# Nanobody mutations at the surface of a nucleotidyltransferase domain

The target was a polymerase beta nucleotidyltransferase domain-containing protein from Synechococcales: MTASTEPIKTGIPGLPAEVTTQVLERIRRDPEVLRVTLYGSRALGRYRSGSDIDLCLEAPALDLGEVLLLGAELDDLLLPWRIDLQLQHLIDHPTLLKHIARAGVVLWEQPGAS

The starting nanobody, numbered sequentially along its chain, was: QVQLQESGGGLVQAGGSLRLSCAASGSIFNIRKMGWYRQAPGKEREFVATITSDGIPYYADSVKGRFTISRDNAKNTVYLQMNSLKPEDTAVYYCAVKKLSDENPYRYEFYWGQGTQVTVSS

Backbone model:
């Protein structure tokens, strides 16, 4: 059983299309990940060429240790941008939650994800 | 390499119950989680339930209250007790194991069984 074949909804602003594909393909290998949302400066259109890639994962079955290891897998792609992963259900900062809700851009989600 | 053997599928009337089992053998060290996913015809695979090695369960909303996941660590076996079955539960149910890769022990991978058919008639 392979990961979902649902297509990527949109690219990461300011990055080559193949970078979006590389990042999301690595993340969606984990079937516990239901949705990937871009937030931060790239989602707001206020980024510089070297800005981080800030991603929020809807993955309620994952814990912090698992997401840290996934982050290390993404570092292994050797991309010139830092990738910051957040688990939605572990965010306890109301300002960040509001930003993601208002300005977050869904890059990919599993079919039927809610 | 880890090997997974599912059992317990079959045909049942709506409102009935089934108990699925999945035994893990072979390369069973460093198992993080065991769980169940399902795939109905023409649909993508869907999460059902998972349980950590410490016994912490998590369920999809569609099955909460009706399904119970449990494990027997001595047997490396996970069970899915499915009660109050509905026709929309009809699918192939796959056992899944999340463990560190034998080839790259710094990365989690998912390993899958062959699947067992569950059919719920109205």
């Amino acid at each position: 059983m392979t990961a979902s074949t649902e297509p990527i909804k949109t690219g990461i602003p300011g990055l080559p299309a193949e970078v979006t594909t590389q990042v999301l393909e690595r993340i969606r290998r984990d079937p516990e990940v239901l949705r990937v949302t871009l937030y931060g400066s790239r989602a707001l259109g206020r980024y510089r060429s070297g800005s981080d890639i800030d991603l929020c994962l809807e993955a309620p079955a994952l814990d912090l240790g698992e997401v840290l290891l996934l982050g290390a897998e993404l570092d292994d792609l050797l991309l010139p941008w830092r990738i910051d992963l957040q688990l939605q259900h572990l965010i306890d900062h109301p300002t960040l939650l509001k930003h993601i809700a208002r300005a977050g851009v869904v890059l990919w989600e599993q079919p039927g994800a809610s | 390499q880890v090997q997974l053997q599912e059992s317990g599928g079959g045909l049942v009337q709506a409102g009935g119950s089934l108990r699925l089992s999945c035994a893990a053998s072979g390369s069973i060290f460093n198992i993080r989680k065991m769980g169940w996913y399902r795939q109905a015809p023409g649909k993508e695979r869907e999460f059902v339930a998972t349980i950590t090695s410490d016994g912490i369960p998590y369920y999809a909303d569609s099955v909460k209250g009706r399904f119970t996941i449990s494990r027997d660590n001595a047997k490396n076996t996970v069970y899915l007790q499915m009660n109050s079955l509905k026709p929309e539960d009809t699918a192939v149910y796959y056992c899944a194991v999340k463990k560190l890769s034998d080839e790259n022990p710094y990365r989690y991978e998912f390993y899958w069984g062959q699947g067992t058919q569950v059919t719920v008639s109205s």

Every structure and binding effect described here came from computation rather than measurement.

## CDR3 and CDR2 contacts

The first design changed lysine 98 to asparagine in the nanobody's CDR3. Lys98 had formed salt bridges with the target's loop residues Asp30 and Glu32 and with its helical Glu66. Computed binding was far weaker than for the starting nanobody, which stayed the reference. No reliable pose emerged, but a short, neutral amide would presumably neither span these carboxylates nor offset their charge.

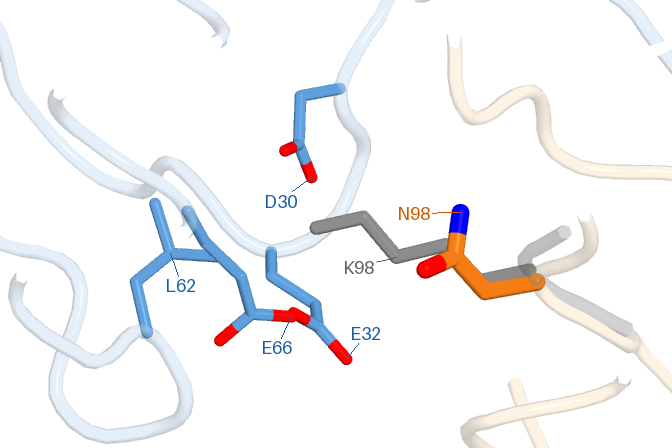
Lysine 98 to asparagine beside the target's Asp30, Glu32 and Glu66, with the old side chain gray, the new one orange and target residues blue. Here and below, any dashes link polar atoms that lie close in one sampled model; a bond that most other predictions lack is treated as absent in the text.

Next under evaluation was tyrosine 58 to leucine in CDR2, where the ring had rested on the target's Pro60 and Ala61. The result was a looser predicted binder than the reference, with no well-defined placement. Aromatic rings stack well on proline, and leucine probably lacked the necessary flat face.

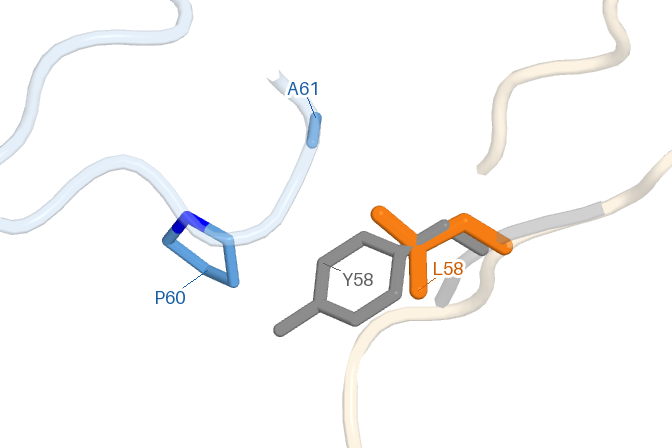
Tyrosine 58 to leucine, with the target's Pro60 and Ala61.

Mutating tyrosine 58 to isoleucine put a beta-branched side chain in place of the ring on the same target loop. In silico, this lowered affinity too. The complex was again uncertain, and the two results suggested that hydrophobicity alone was insufficient here.

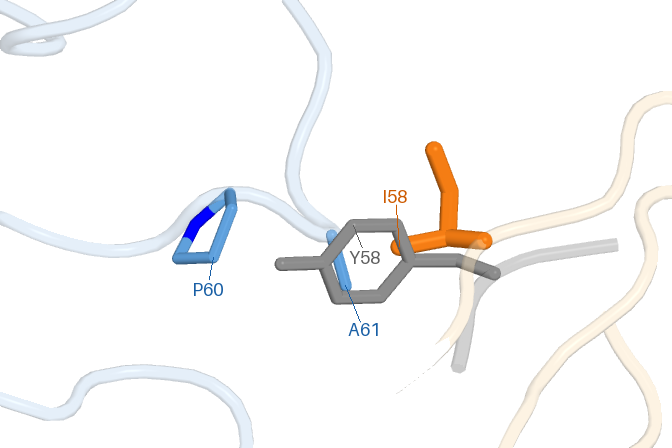
Tyrosine 58 to isoleucine, with the target's Pro60 and Ala61.

A double mutation in CDR3 took lysine 98 to arginine and arginine 107 to leucine. Lys98 had bridged the target's acidic cluster, while Arg107 had lain against the target's Glu73, near the like charges of its Arg26 and Arg29. Binding was computed to be much weaker. With no dependable pose, this design alone could not show which mutation was responsible.

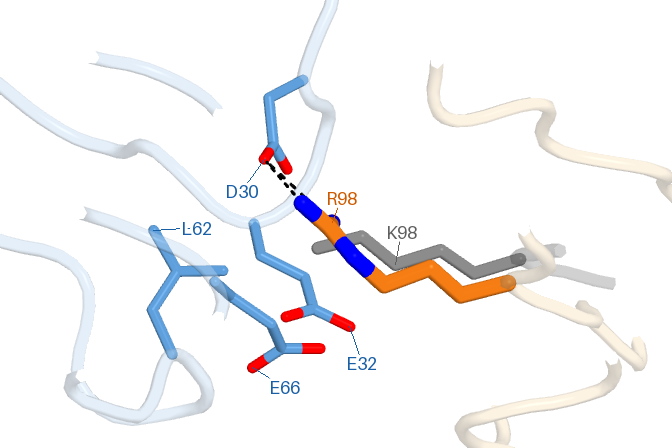
Lysine 98 to arginine among the target's Asp30, Glu32 and Glu66.

Another design tested tyrosine 108 to serine, at a CDR3 position that had packed against Leu69 on a target helix. It was predicted to bind more loosely than the reference. Its orientation was unresolved, though serine was probably too small and polar to cover that leucine.

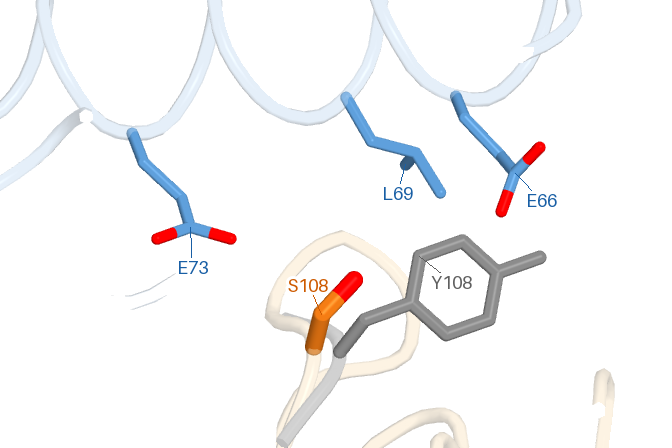
Tyrosine 108 to serine, facing the target's Glu66, Leu69 and Glu73.

## CDR1 and the target's loops

In CDR1, arginine 32 to serine was combined with lysine 33 to leucine. Arg32 had made salt bridges to the target's Asp63 and Glu66. Lys33 had paired with the target's Glu32 and Glu66 and hydrogen-bonded to its Ala61 backbone. Modelled affinity fell sharply, and no convincing complex formed. Stripping positive charge from opposite an acidic surface was the likely cause, although the two mutations could not be separated.

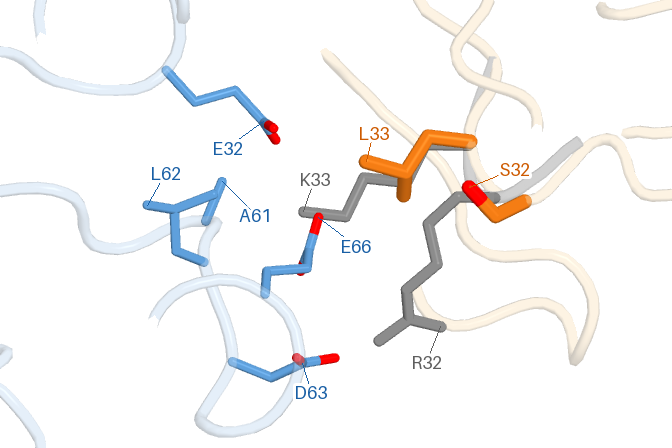
Arginine 32 to serine and lysine 33 to leucine, laid onto the earlier pose near the target's Glu32, Ala61, Asp63 and Glu66.

A single mutation, lysine 33 to tyrosine, then replaced the amine that had engaged the target's Glu32, Glu66 and Ala61. The computed outcome was far weaker binding. The pose could not be trusted, but a bulky, uncharged ring seemed a poor partner for closely spaced carboxylates.

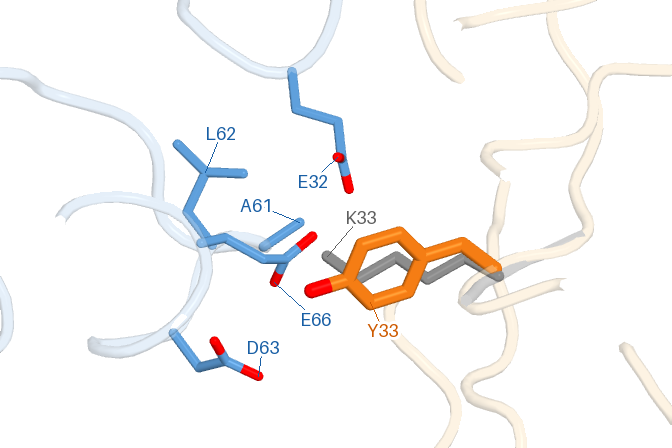
Lysine 33 to tyrosine, laid onto the earlier pose near the target's Glu32, Ala61 and Glu66.

The next design carried arginine 32 to lysine, exchanging the guanidinium that had paired with the target's Asp63 and Glu66 for an amine. It was a tighter predicted binder and became the reference. Lys32 kept the Asp63 salt bridge and still lay against Glu66, though without pairing with it. Elsewhere, the nanobody's Arg107 was no longer close to the target's Arg26. Less repulsion there may have helped, but the local contacts did not explain the gain.

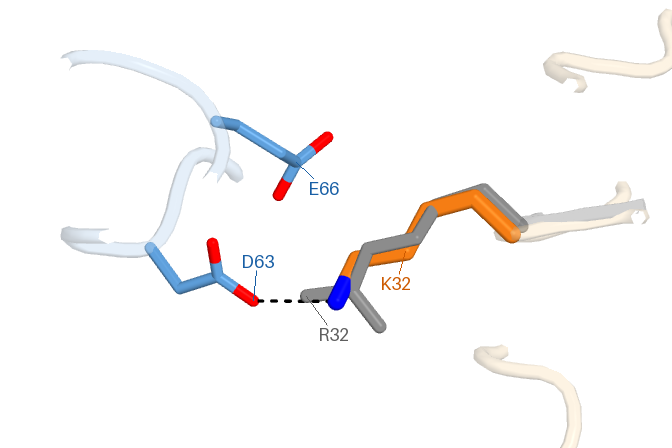
Arginine 32 to lysine, with the target's Asp63 and Glu66.

On this background, tyrosine 58 to glycine removed the side chain that had covered the target's Pro60 and Ala61. In silico, affinity dropped below that of the new reference. Gly58 made no lasting contact with the target, consistent with the ring having supplied useful packing.

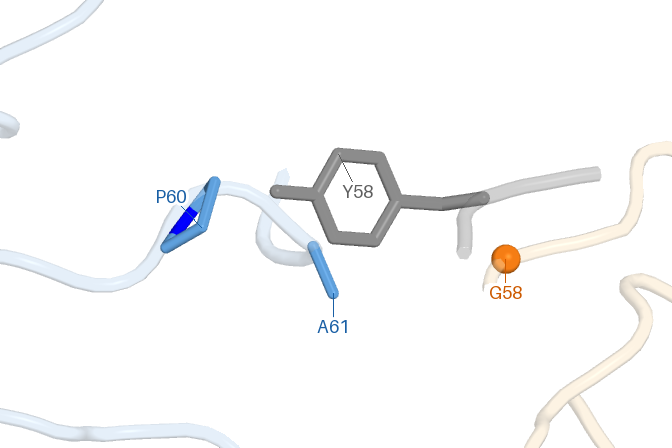
Tyrosine 58 to glycine, with the target's Pro60 and Ala61.

Lysine 33 to arginine was then paired with phenylalanine 110 to tyrosine in CDR3. Lys33 had engaged the target's Glu32, Glu66 and Ala61 backbone, and Phe110 had rested on the target's Asp30 and Pro31. Computed binding was much tighter, so both mutations joined Lys32 in a new reference.

Arg33 preserved the salt bridges and the backbone hydrogen bond while also packing against Ala61. Tyr110 kept the ring contacts, extended them to the target's Glu32, and hydrogen-bonded to Asp30 and Glu32. Further away, the nanobody's Phe47 met the target's Leu34 and made a backbone hydrogen bond to its Gln110. The nanobody's Thr50 gained a hydrogen bond to the target's Glu32, while its Arg107 eased off the target's Glu73. Both new side chains offered extra hydrogen-bonding capacity to an acidic surface, a plausible reason for the gain, but neither mutation was tested alone.

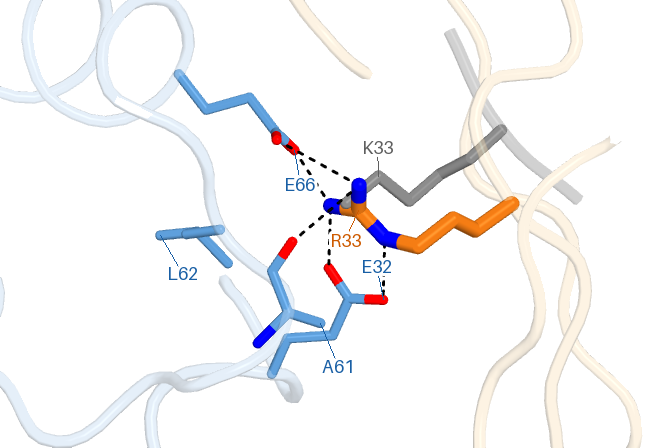
Lysine 33 to arginine among the target's Glu32, Ala61 and Glu66.

## The helical face and the Pro60 loop

The following design combined lysine 32 to histidine with tyrosine 108 to glutamine. Lys32 had paired with the target's Asp63, and Tyr108 by now lay across the target's Glu66 and Leu69. This was predicted to be a far looser binder than the reference, and it found no clear docking position. Histidine is mostly uncharged at neutral pH and glutamine has no aromatic face, so either or both could have been responsible.

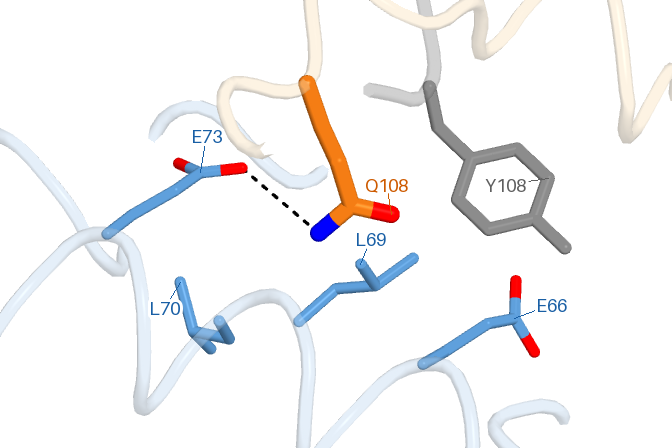
Tyrosine 108 to glutamine, with the target's Glu66, Leu69 and Glu73.

Arginine 107 to leucine was next made by itself, at a position that only grazed the target's Glu73. Modelled affinity was essentially unaltered, and the reference kept its arginine. Leu107 brushed Glu73 just as lightly, suggesting a peripheral position where charge mattered little.

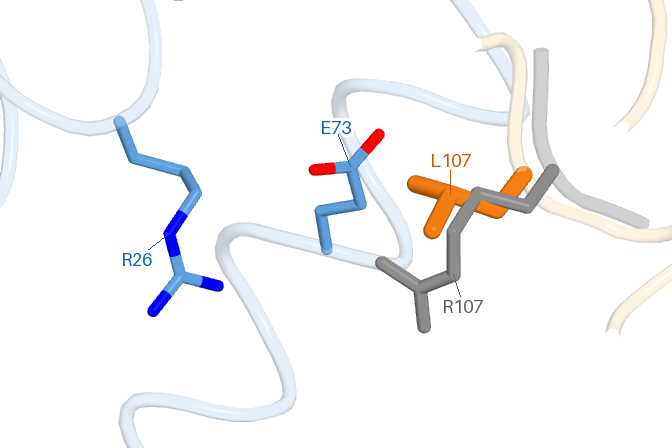
Arginine 107 to leucine, with the target's Arg26 and Glu73.

Tyrosine 58 to aspartate substituted a carboxylate for the ring on the target's Pro60 and Ala61. Binding was computed to be far weaker, with no credible pose. Whereas leucine, isoleucine and glycine had merely given up the ring, aspartate also brought negative charge to a nonpolar patch on an acidic face, which probably added to the cost.

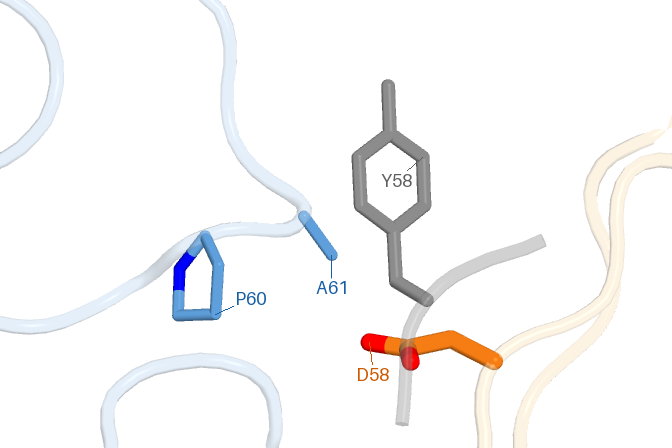
Tyrosine 58 to aspartate, with the target's Pro60 and Ala61.

## The acidic cluster of Asp30, Glu32 and Glu66

Evaluation moved to arginine 33 to asparagine. Arg33 had linked the target's Glu32 and Glu66 while holding its Ala61 backbone. The design was a looser predicted binder than the reference. Asn33 retained only a hydrogen bond to Glu32. The nanobody's Lys32 picked up a salt bridge to Glu66, but this apparently could not make up for the lost reach and charge.

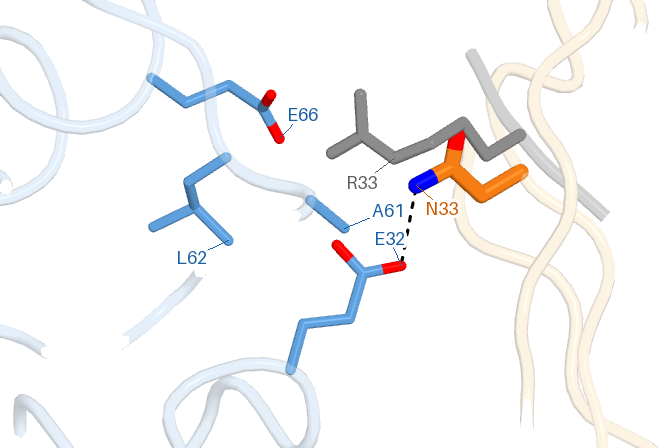
Arginine 33 to asparagine, with the target's Glu32, Ala61 and Glu66.

Arginine 33 to serine put a still shorter side chain at the position between the target's Glu32, Glu66 and Ala61. In silico, affinity fell steeply. Ser33 also hydrogen-bonded to Glu32, and the nanobody's Lys32 again paired with Glu66. The lost salt bridges probably accounted for the direction, but the contacts did not explain why serine fared worse than asparagine.

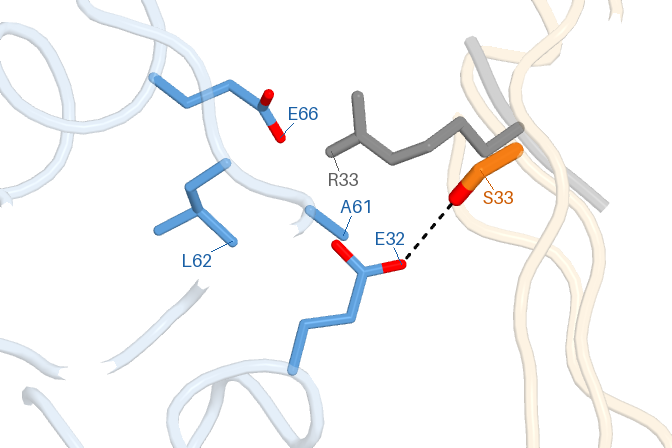
Arginine 33 to serine, with the target's Glu32, Ala61 and Glu66.

Lysine 98 to arginine was then made alone, keeping a positive charge where the amine had bridged the target's Asp30, Glu32 and Glu66. The calculation gave much weaker binding. Arg98 reached Asp30 and Glu66 but missed Glu32. The hydrogen bonds from the nanobody's Thr50 to the target's Glu32 and from its Phe47 backbone to the target's Gln110 also disappeared. The larger guanidinium seemed to fit poorly and disturb the wider interface. Since leucine at position 107 had made little difference, Arg98 was also the likelier cause of the loss in their earlier pairing.

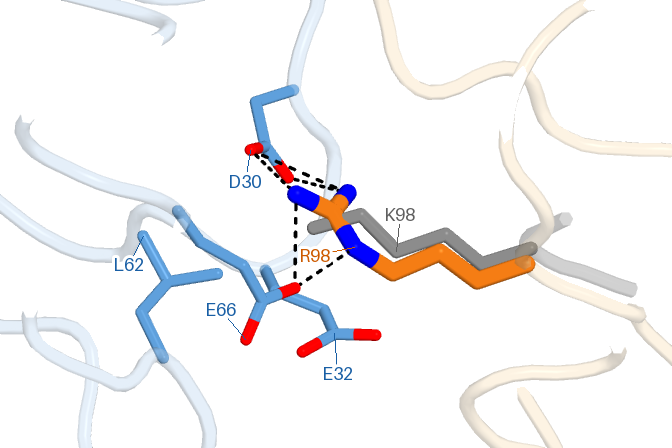
Lysine 98 to arginine, with the target's Asp30, Glu32 and Glu66.

Another design examined tyrosine 110 to lysine. The tyrosine had covered the target's loop from Asp30 to Glu32 and hydrogen-bonded to both acids. The mutant was modelled as a far looser binder, without a settled pose. Positive charge apparently could not replace a ring against Pro31, and a lysine may also have been repelled by the nanobody's Lys98 or the target's Arg29.

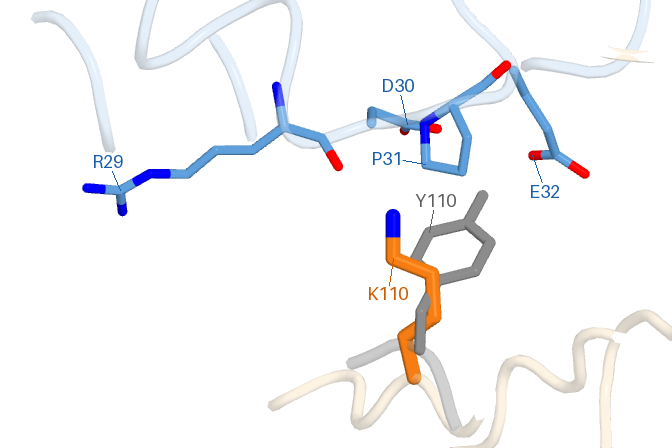
Tyrosine 110 to lysine, laid onto the earlier pose near the target's Arg29, Asp30, Pro31 and Glu32.

Arginine 33 to threonine placed a small, branched residue where the guanidinium had engaged the target's Glu32, Glu66 and Ala61. Predicted affinity was much lower, and the complex was poorly defined. Like asparagine and serine, threonine presumably lacked the length and charge to connect those groups.

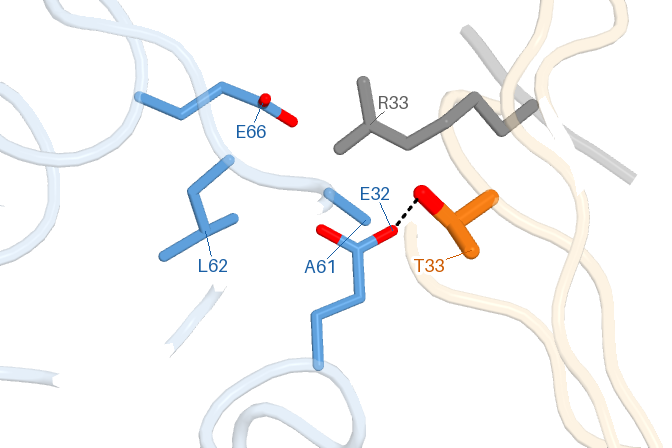
Arginine 33 to threonine, with the target's Glu32, Ala61 and Glu66.

Tyrosine 58 to aspartate was also combined with lysine 98 to glutamate, replacing both the ring on the target's Pro60 and Ala61 and the amine in its acidic cluster. Computed binding was far weaker, and no reliable pose emerged. Glu98 would be expected to repel the target's carboxylates, but Asp58 had caused a large loss alone, so the charge reversal's share was unknown.

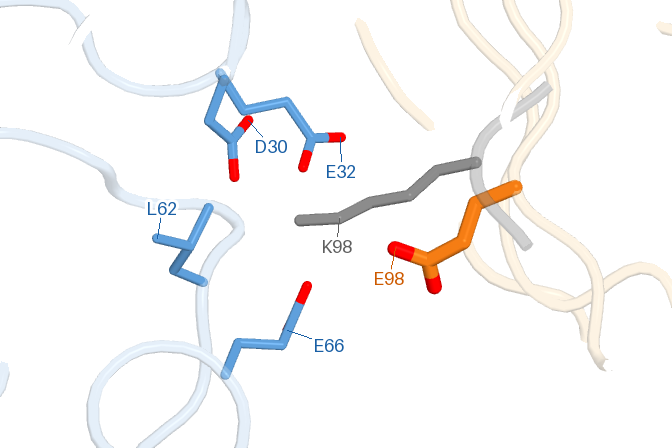
Lysine 98 to glutamate, laid onto the earlier pose near the target's Asp30, Glu32 and Glu66.

## The complex as a whole

The best design overall carried arginine 32 to lysine, lysine 33 to arginine and phenylalanine 110 to tyrosine. It was predicted to bind far more tightly than the starting nanobody, although its interface was modelled with only moderate confidence.

Its sequence was: QVQLQESGGGLVQAGGSLRLSCAASGSIFNIKRMGWYRQAPGKEREFVATITSDGIPYYADSVKGRFTISRDNAKNTVYLQMNSLKPEDTAVYYCAVKKLSDENPYRYEYYWGQGTQVTVSS

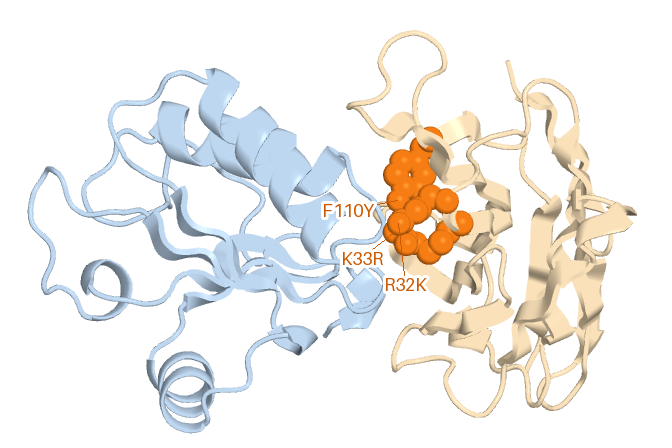
The whole final complex, with the target pale blue, the nanobody pale orange and the side chains that differ from the start as orange spheres.

## What the target wants from a binder

The predictions favored long, positively charged side chains facing the target's Asp30, Glu32, Asp63 and Glu66, and the two basic residues were not interchangeable. Lysine was preferred to arginine at nanobody positions 32 and 98. Position 33 did best with arginine, although its advantage over lysine was seen only together with Tyr110.

Around these charges, the predictions favored tyrosines: the nanobody's Tyr58 on the target's Pro60 and Ala61, Tyr108 on Glu66 and Leu69, and Tyr110 over Pro31 with its hydroxyl reaching Asp30 and Glu32. The nanobody's Tyr37, Phe47, Thr50 and Trp112 also made contacts but were never varied, and position 107 tolerated leucine.

The changes to avoid, by these predictions, were neutral residues at positions 33 and 98, arginine at 98, loss of the ring at 58, 108 or 110, and added negative charge facing this already acidic surface.